Designing a minibinder against a SAM-dependent methyltransferase

The target is a SAM-dependent methyltransferase from Betaproteobacteria.

Target sequence: MNPDQLFVSAPSEWVVRCAPLIRSGGRVLDVACGTGRHTRFLIQAGFKVEAVDRDVSALAFLPGVVARQADLEGEPWPYSAGELDGIVVTNYLYRPLFLHLFEALAVGGVLIYETFSEGNQRLGRPRNTDYLLKSGELLEQVKARLEVNDYEELCVLGNNRAVVQRICAVKAAR

Starting binder sequence: QVTFMEAYAKEIVKLREELEEAREMARSGELSPEQFREVEEELLSGIAMFLRFYEEAKAAAAR

In silico complex, binder last:
Amino acid sequence: MNPDQLFVSAPSEWVVRCAPLIRSGGRVLDVACGTGRHTRFLIQAGFKVEAVDRDVSALAFLPGVVARQADLEGEPWPYSAGELDGIVVTNYLYRPLFLHLFEALAVGGVLIYETFSEGNQRLGRPRNTDYLLKSGELLEQVKARLEVNDYEELCVLGNNRAVVQRICAVKAAR
Amino acid sequence: QVTFMEAYAKEIVKLREELEEAREMARSGELSPEQFREVEEELLSGIAMFLRFYEEAKAAAAR
Repeated sequence: MNPDQLFVSAPSEWVVRCAPLIRSGGRVLDVACGTGRHTRFLIQAGFKVEAVDRDVSALAFLPGVVARQADLEGEPWPYSAGELDGIVVTNYLYRPLFLHLFEALAVGGVLIYETFSEGNQRLGRPRNTDYLLKSGELLEQVKARLEVNDYEELCVLGNNRAVVQRICAVKAAR
Repeated sequence: QVTFMEAYAKEIVKLREELEEAREMARSGELSPEQFREVEEELLSGIAMFLRFYEEAKAAAAR
């Protein structure tokens, strides 16, 4: 029995900390939402939330969710330019999506992104470097298009150590 | 600000309900001791996190 399939775990502290920057009542996309831990919190915080994942079956237990089943790596990006007030991405990396994420944000829209970075392969999964950010990569990709509010590179200590990068950035008016 | 305080409080309630369910499952043997330890640690950590956010928001509202 996999506990992750039975319990919707708490959202990332980074997501909880950065969410207040998103326009109140705004439209937020939870990308690669998994079990919906961020979706649940964002709905409770009053956002209009859509959750997208290849497998959205876990979301059946979260009332009020708008779920989209999609393969974002094999299908066209389904969101329009300027459509979203917030985007949350955790524990997911597919580099061709970066420009789509930036374009989908409205002016004033907020990107909240946290995922595994190089060095993590010594600690656990993911080990494949295709799924690991290179040092500084998240900052370099995001700062080219968005105004960076906060950025961290972090090694989580303890028995299940992880190396992550996380960022909070806002789409500025041009 | 009141909307986020309410969201934090609702998450605390939900996580406490899940913790009680996990304790029941451990007692019945549906979770192994190792599975329960991992689940309990994550749930308690989440509760503590939302309590910190709740108290911070409460303090900000009082200023």

Every structure described here, and every gain, loss or lack of change in binding, is a computational estimate rather than a measurement.

What does p.Lys14Met, in the binder's first helix, do to the starting design?

Prediction: The variant is predicted to bind more tightly and becomes the reference, the design on which further replacements are built and judged. Lys14 lies against target Arg40, while Met14 touches both Arg40 and Gln44. Removing a positive charge beside an arginine, while keeping a long side chain, probably helps.

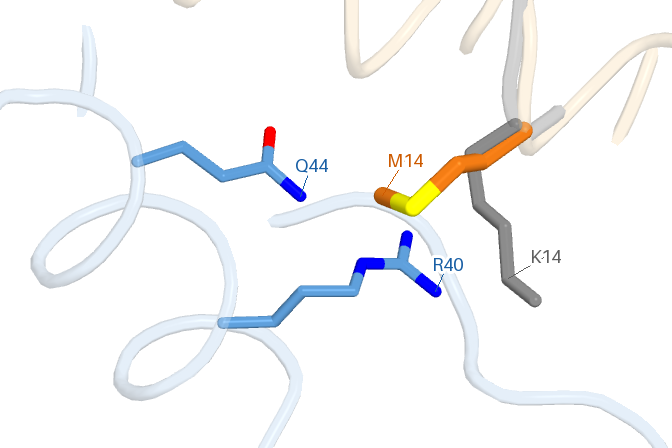
The replacement p.Lys14Met beside target Arg40 and Gln44, with the old side chain gray, the new one orange and target residues blue. In every panel, a dashed line is a polar contact in that particular model; the discussion ignores those that don't recur across predictions.

Does shortening an acid in the second helix, p.Glu42Asp, matter?

Prediction: Computed binding is about the same, so the reference stays. Glu42 hydrogen-bonds to target Ser9 and Asn160, whereas Asp42 rests against Ser9 and bonds to the backbone of target Ala10. One polar arrangement seems to substitute for the other.

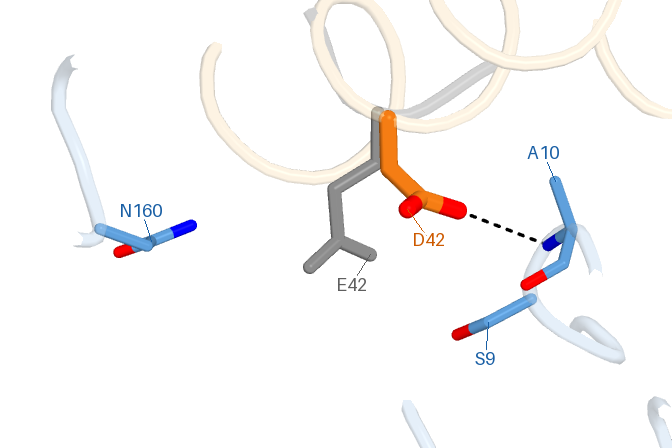
The site of p.Glu42Asp, with target Ser9, Ala10 and Asn160.

How does p.Glu30Trp/p.Gly46Met, in the connecting loop and second helix, fare?

Prediction: It is predicted to bind much more weakly and is dropped. Trp30 loses the contact Glu30 makes with target Met1. Gly46 only grazes target Ala10, but Met46 presses against Ser9 and Ala10, and binder Glu11 loses its hydrogen bond to the backbone of target Phe41. Added bulk may displace the binder, though neither replacement is tested alone.

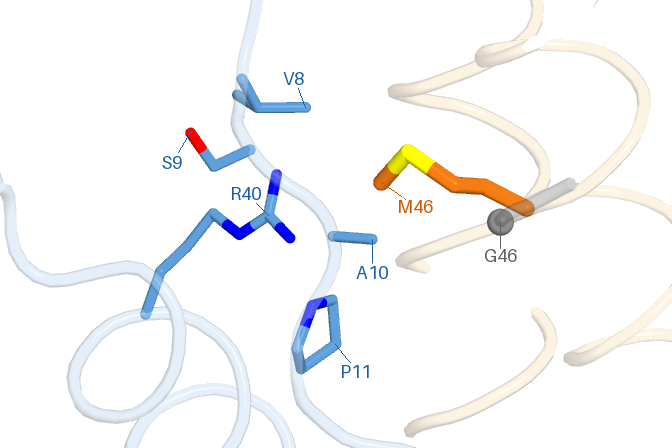
The site of p.Gly46Met, with target Val8, Ser9, Ala10, Pro11 and Arg40.

What follows from p.Val2Pro/p.Glu11Met, in the N-terminal loop and first helix?

Prediction: This pair is predicted to bind more tightly and becomes the reference. Val2 has no stable partner, whereas Pro2 meets target Ala45 and Gly46. Met11 gives up the glutamate's salt bridge to target Arg40 and backbone hydrogen bond to Phe41, but lies along Arg40, Phe41 and Gln44. Nonpolar contact may repay the lost bonds, although the credit cannot be divided.

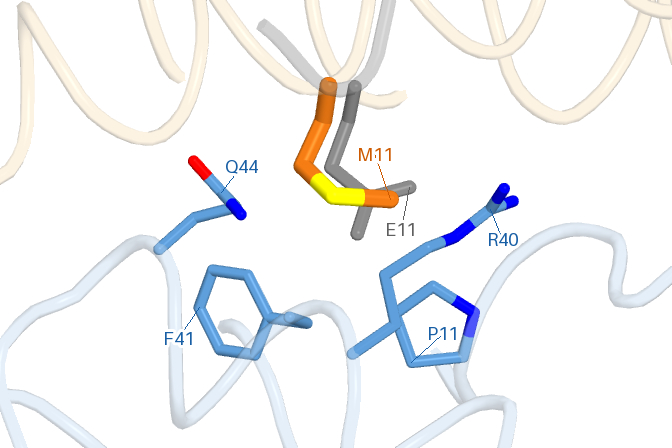
The site of p.Glu11Met, with target Pro11, Arg40, Phe41 and Gln44.

What does an extra carbon in the second helix, p.Val39Ile, do?

Prediction: Expected binding holds steady, and Val39 stays. Valine touches target Pro3 and Phe7, while isoleucine keeps only Phe7, so the larger side chain finds no new partner.

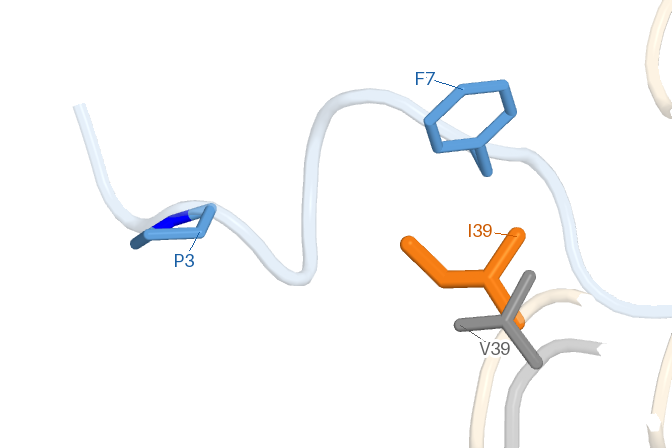
The site of p.Val39Ile, with target Pro3 and Phe7.

How does p.Ala7Val/p.Glu18Ser, in the first helix, compare?

Prediction: No appreciable change is predicted, and the reference stands. Val7 adds target Phe41 to the alanine's contacts with Gln44 and Ala45, but binder Phe4 and Tyr8 lose touch with that ring. Ser18 trades a salt bridge with target Arg40 for a hydrogen bond to the backbone of target Val8. Gains and losses may cancel.

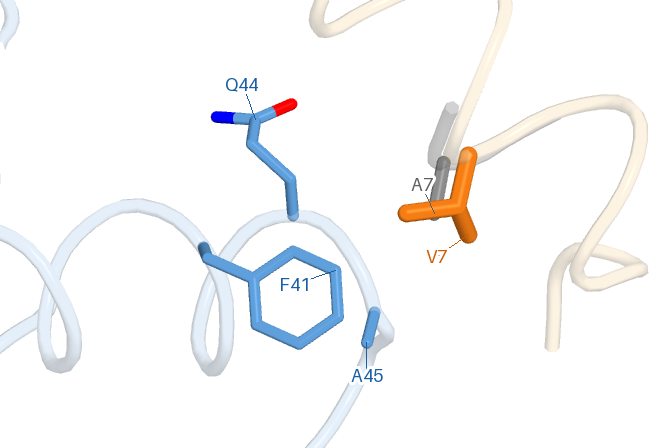
The site of p.Ala7Val, with target Phe41, Gln44 and Ala45.

What happens with p.Tyr8Asp in the first helix?

Prediction: The variant is predicted to bind far more weakly and is discarded. Tyr8 covers target Val16 and Phe41, a nonpolar patch that probably suits a short, charged side chain poorly. The variant cannot be placed reliably on the target, so its own contacts are unknown.

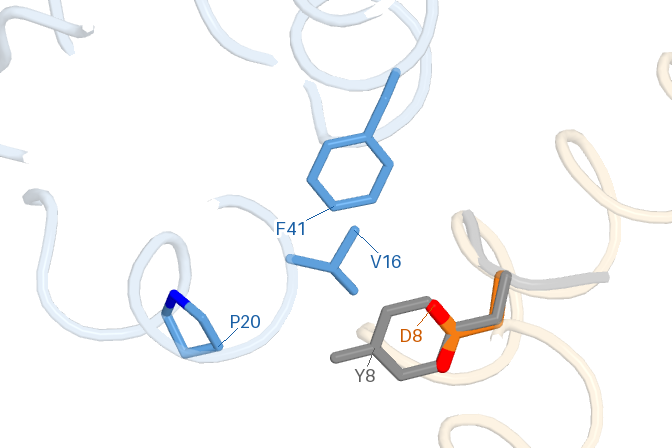
The p.Tyr8Asp variant laid onto the reference pose, with target Val16, Pro20 and Phe41.

Does p.Gln35Ser, in the second helix, alter binding?

Prediction: Modelled binding is essentially unchanged, and Gln35 is retained. Glutamine hydrogen-bonds to the backbone of target Met1 and touches Pro3, while serine makes no lasting contact. These links to the target's N-terminus appear to contribute little.

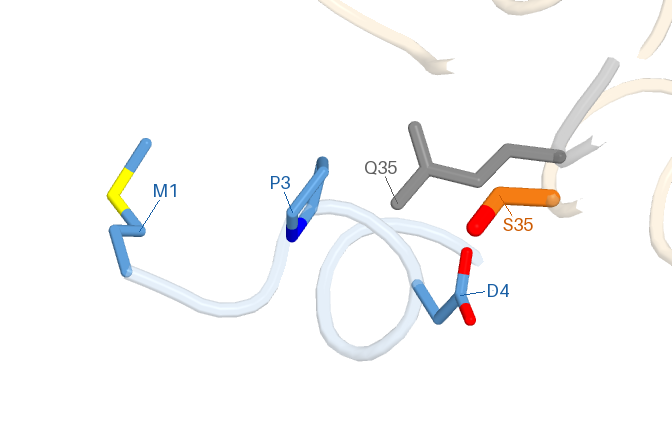
The site of p.Gln35Ser, with target Met1, Pro3 and Asp4.

What if two first-helix rings become amides, in p.Phe4Asn/p.Tyr8Gln?

Prediction: The pair is predicted to bind much more weakly and is set aside. Phe4 sits among target Ala19, Pro20, Phe41, Ala45 and Phe47, and binder Tyr8 extends that cover to target Val16. No dependable bound arrangement emerges for the variant. Lost hydrophobic burial is a likely cause, but the share due to position 4 is not isolated.

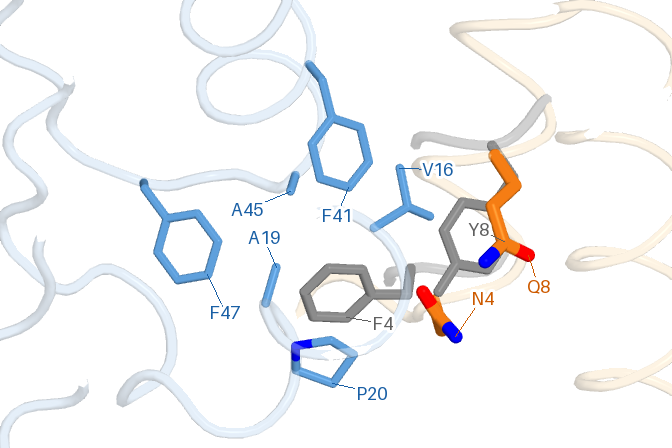
The sites of p.Phe4Asn/p.Tyr8Gln, with target Val16, Ala19, Pro20, Phe41, Ala45 and Phe47.

What is the effect of p.Phe50Leu/p.Phe53Tyr in the second helix?

Prediction: Predicted binding stays level, leaving the reference in place. Leu50 keeps target Val16 but loses Pro11 and Phe41. Tyr53 preserves the ring's contacts with target Glu13, Val16 and Arg17 and adds a hydrogen bond to Glu13. The effects may offset each other, or both may be small.

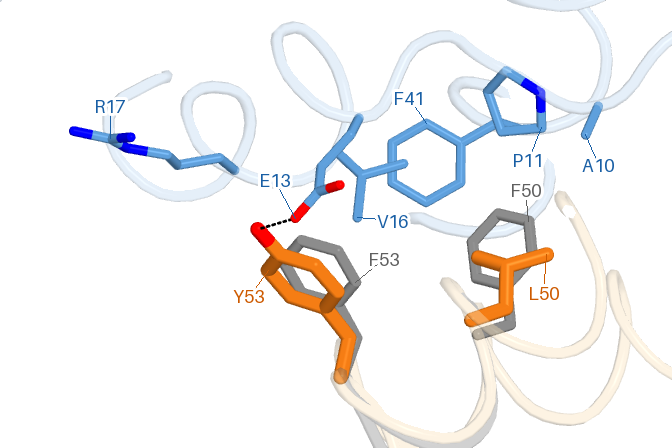
The sites of p.Phe50Leu/p.Phe53Tyr, with target Pro11, Glu13, Val16, Arg17 and Phe41.

Does p.Gln1Pro, at the binder's N-terminus, make a difference?

Prediction: Binding is expected to be similar, and Gln1 remains. Both residues merely brush target Ser24 and Gly46, which suggests that little is at stake here.

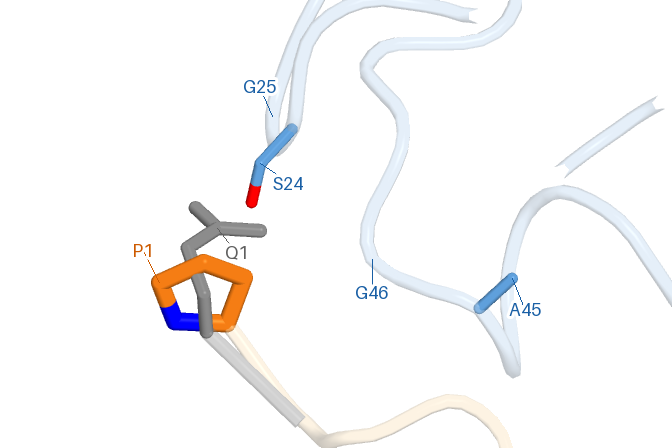
The site of p.Gln1Pro, with target Ser24, Gly25, Ala45 and Gly46.

What comes of exchanging two first-helix acids, in p.Glu18Tyr/p.Glu21Met?

Prediction: The computed effect is neutral, and neither replacement is kept. Both glutamates touch target Phe7, and Glu18 forms a salt bridge with target Arg40. Tyr18 instead hydrogen-bonds to Arg40 and meets target Met1, while Met21 reaches target Met1 and Leu6. The new contacts seem worth about as much as the old.

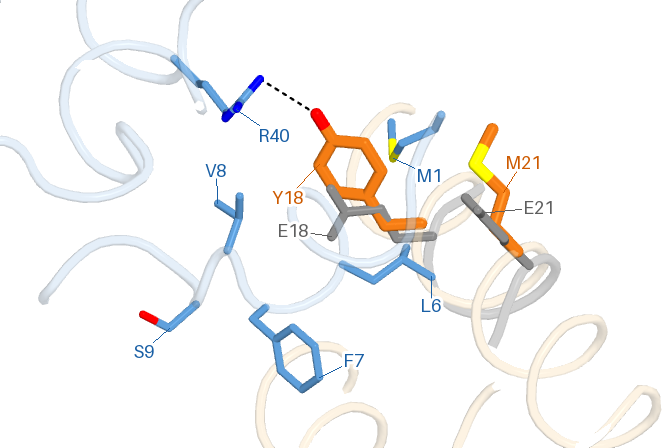
The sites of p.Glu18Tyr/p.Glu21Met, with target Met1, Leu6, Phe7 and Arg40.

How does p.Ala7Gly/p.Gln35Met, with one replacement in each helix, perform?

Prediction: It is predicted to bind more weakly and is not adopted. Gly7 scarcely reaches target Gln44 and Ala45, where alanine rests, and Met35 loses the hydrogen bond to the backbone of target Met1. Since p.Gln35Ser loses that bond without evident cost, suspicion falls on glycine, which also tends to destabilize helices. The pair cannot prove this.

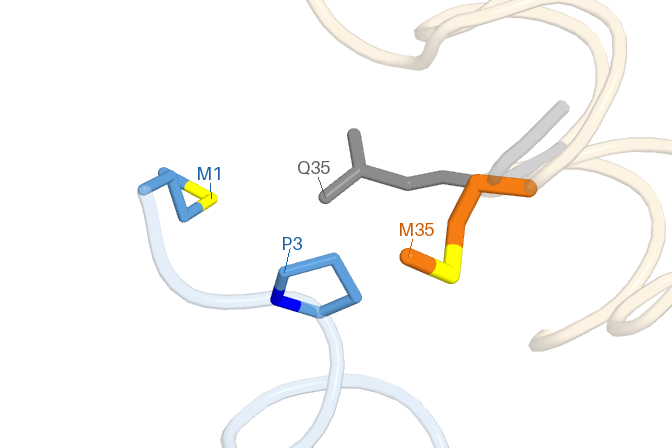
The site of p.Gln35Met, with target Met1 and Pro3.

What does p.Tyr8Ala/p.Glu18Leu do in the first helix?

Prediction: The variant is predicted to bind far more weakly, so the reference holds. Ala8 does not maintain the tyrosine's contacts with target Val16 and Phe41. Leu18 leaves target Phe7 and Arg40 for Met1. Other variants change position 18 with little net effect, while every variant lacking Tyr8 fares badly, making the missing ring the likelier cause.

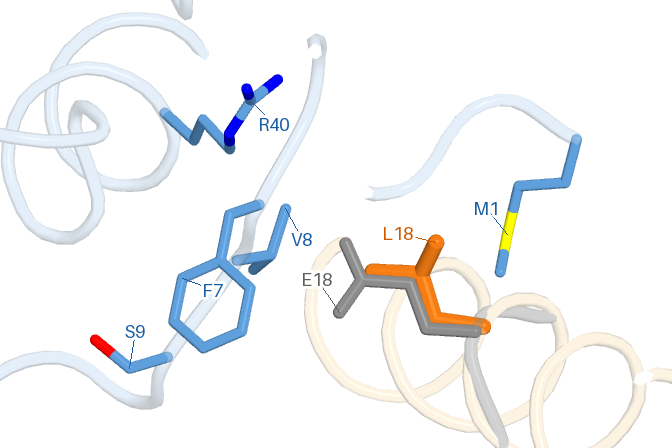
The site of p.Glu18Leu, with target Met1, Phe7, Val8, Ser9 and Arg40.

What about p.Phe4Trp/p.Met14Leu, also in the first helix?

Prediction: Predicted to bind more tightly, this variant becomes the reference. Trp4 occupies the phenylalanine's site among target Ala19, Pro20, Phe41, Ala45 and Phe47, and Leu14 keeps target Arg40 and Gln44. Elsewhere, binder Glu18 gains a hydrogen bond to the backbone of target Val8, while binder Tyr8 loses target Val16. The larger ring may fill its site more fully, but neither replacement is isolated.

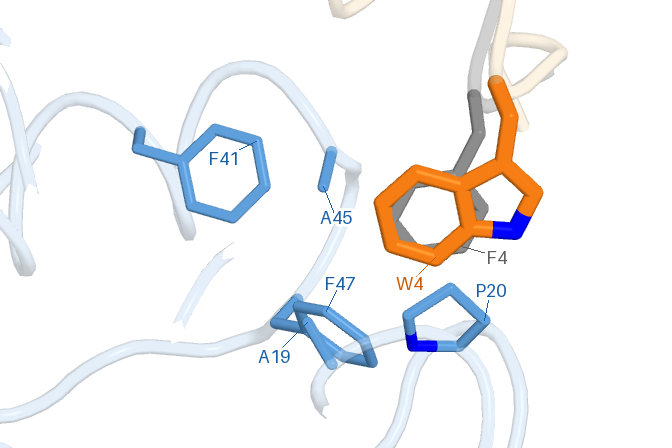
The site of p.Phe4Trp, with target Ala19, Pro20, Phe41, Ala45 and Phe47.

How do two polar first-helix replacements, p.Ala7Gln/p.Met11Thr, fare?

Prediction: With them the design is predicted to bind more weakly, and both are dropped. Gln7 still touches target Ala45, but Thr11 only skims Gln44, whereas methionine spans target Arg40, Phe41 and Gln44. Binder Pro2 and Tyr8 lose contacts too. Threonine may be too short for this surface, though Gln7 could contribute.

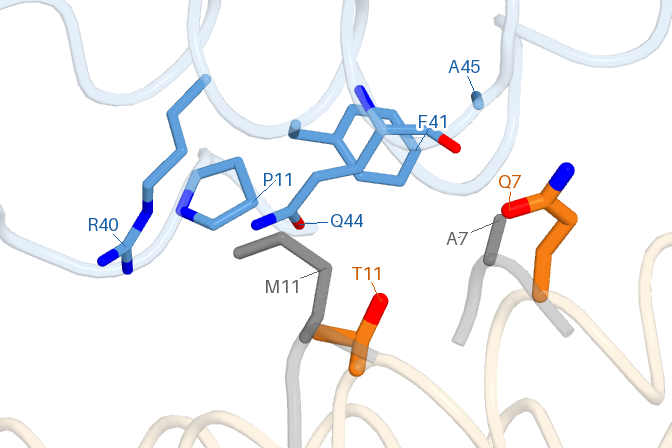
The sites of p.Ala7Gln/p.Met11Thr, with target Pro11, Arg40, Phe41, Gln44 and Ala45.

What does a larger ring in the second helix, p.Phe53Trp, do?

Prediction: Modelled affinity hardly moves, and Phe53 stays. Tryptophan keeps the contacts with target Glu13, Val16 and Arg17 and adds a hydrogen bond to Glu13. That bond may simply replace one made with water.

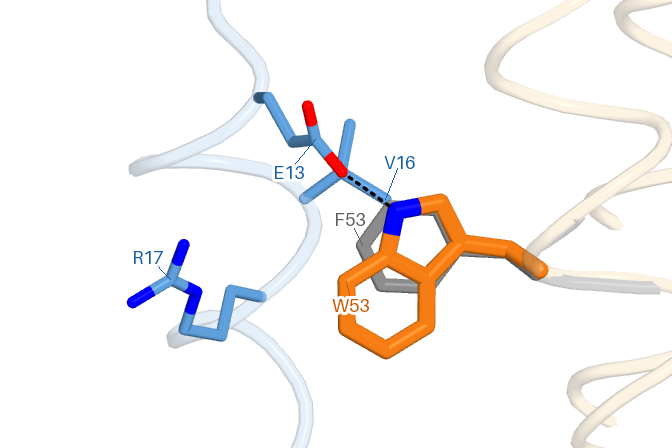
The site of p.Phe53Trp, with target Glu13, Val16 and Arg17.

What results from p.Glu41Ser/p.Phe53His in the same helix?

Prediction: The variant is predicted to bind about as tightly as the reference, which is retained. Ser41 hydrogen-bonds to target Asn159, which Glu41 simply touches. His53 keeps target Val16 but loses Glu13 and Arg17. Position 53 appears tolerant of different rings, although Ser41 could mask a cost.

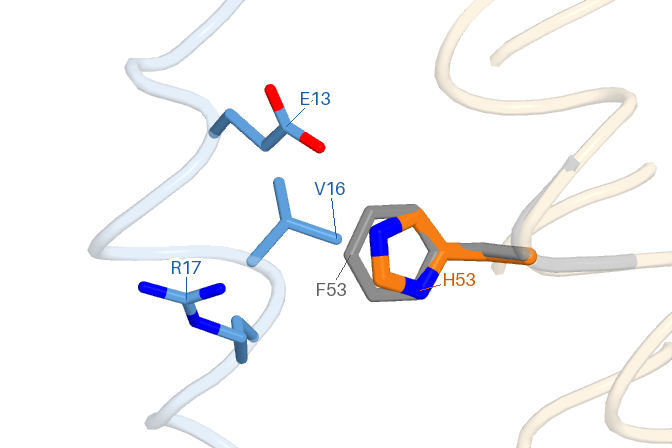
The site of p.Phe53His, with target Glu13, Val16 and Arg17.

The best design overall is p.Val2Pro/p.Phe4Trp/p.Glu11Met/p.Lys14Leu. It is predicted to bind much more tightly than the starting design, and its interface is modelled with confidence.

Final binder sequence: QPTWMEAYAKMIVLLREELEEAREMARSGELSPEQFREVEEELLSGIAMFLRFYEEAKAAAAR

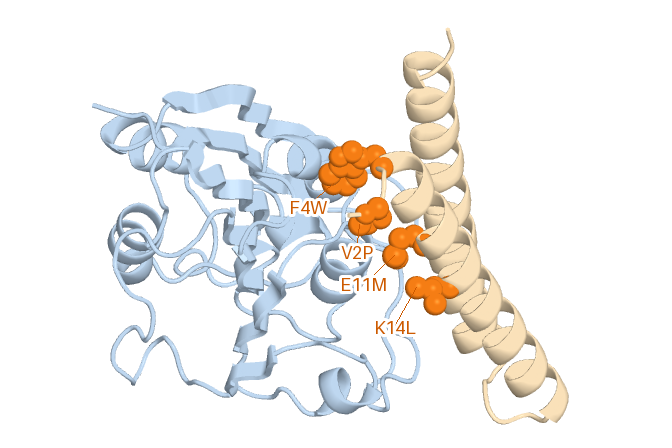
The final complex, with the target pale blue, the binder pale orange and side chains that differ from the start as orange spheres.

The predictions favor a largely nonpolar first-helix face over target Phe41 and its neighbors. On the binder, that means large rings at positions 4 and 8, methionine at 11, and an uncharged methionine or leucine at 14 beside target Arg40, with Pro2 and Ala7 against target Ala45. Binder Glu18 pairs with target Arg40, and the second helix covers target Pro11, Glu13 and Val16, but the replacements tried in these regions bring no predicted gain. Above all, the predictions argue against losing the ring at position 8. On the evidence of paired replacements only, they also disfavor asparagine at 4, glycine at 7, threonine at 11 alongside glutamine at 7, and methionine at 46 alongside tryptophan at 30.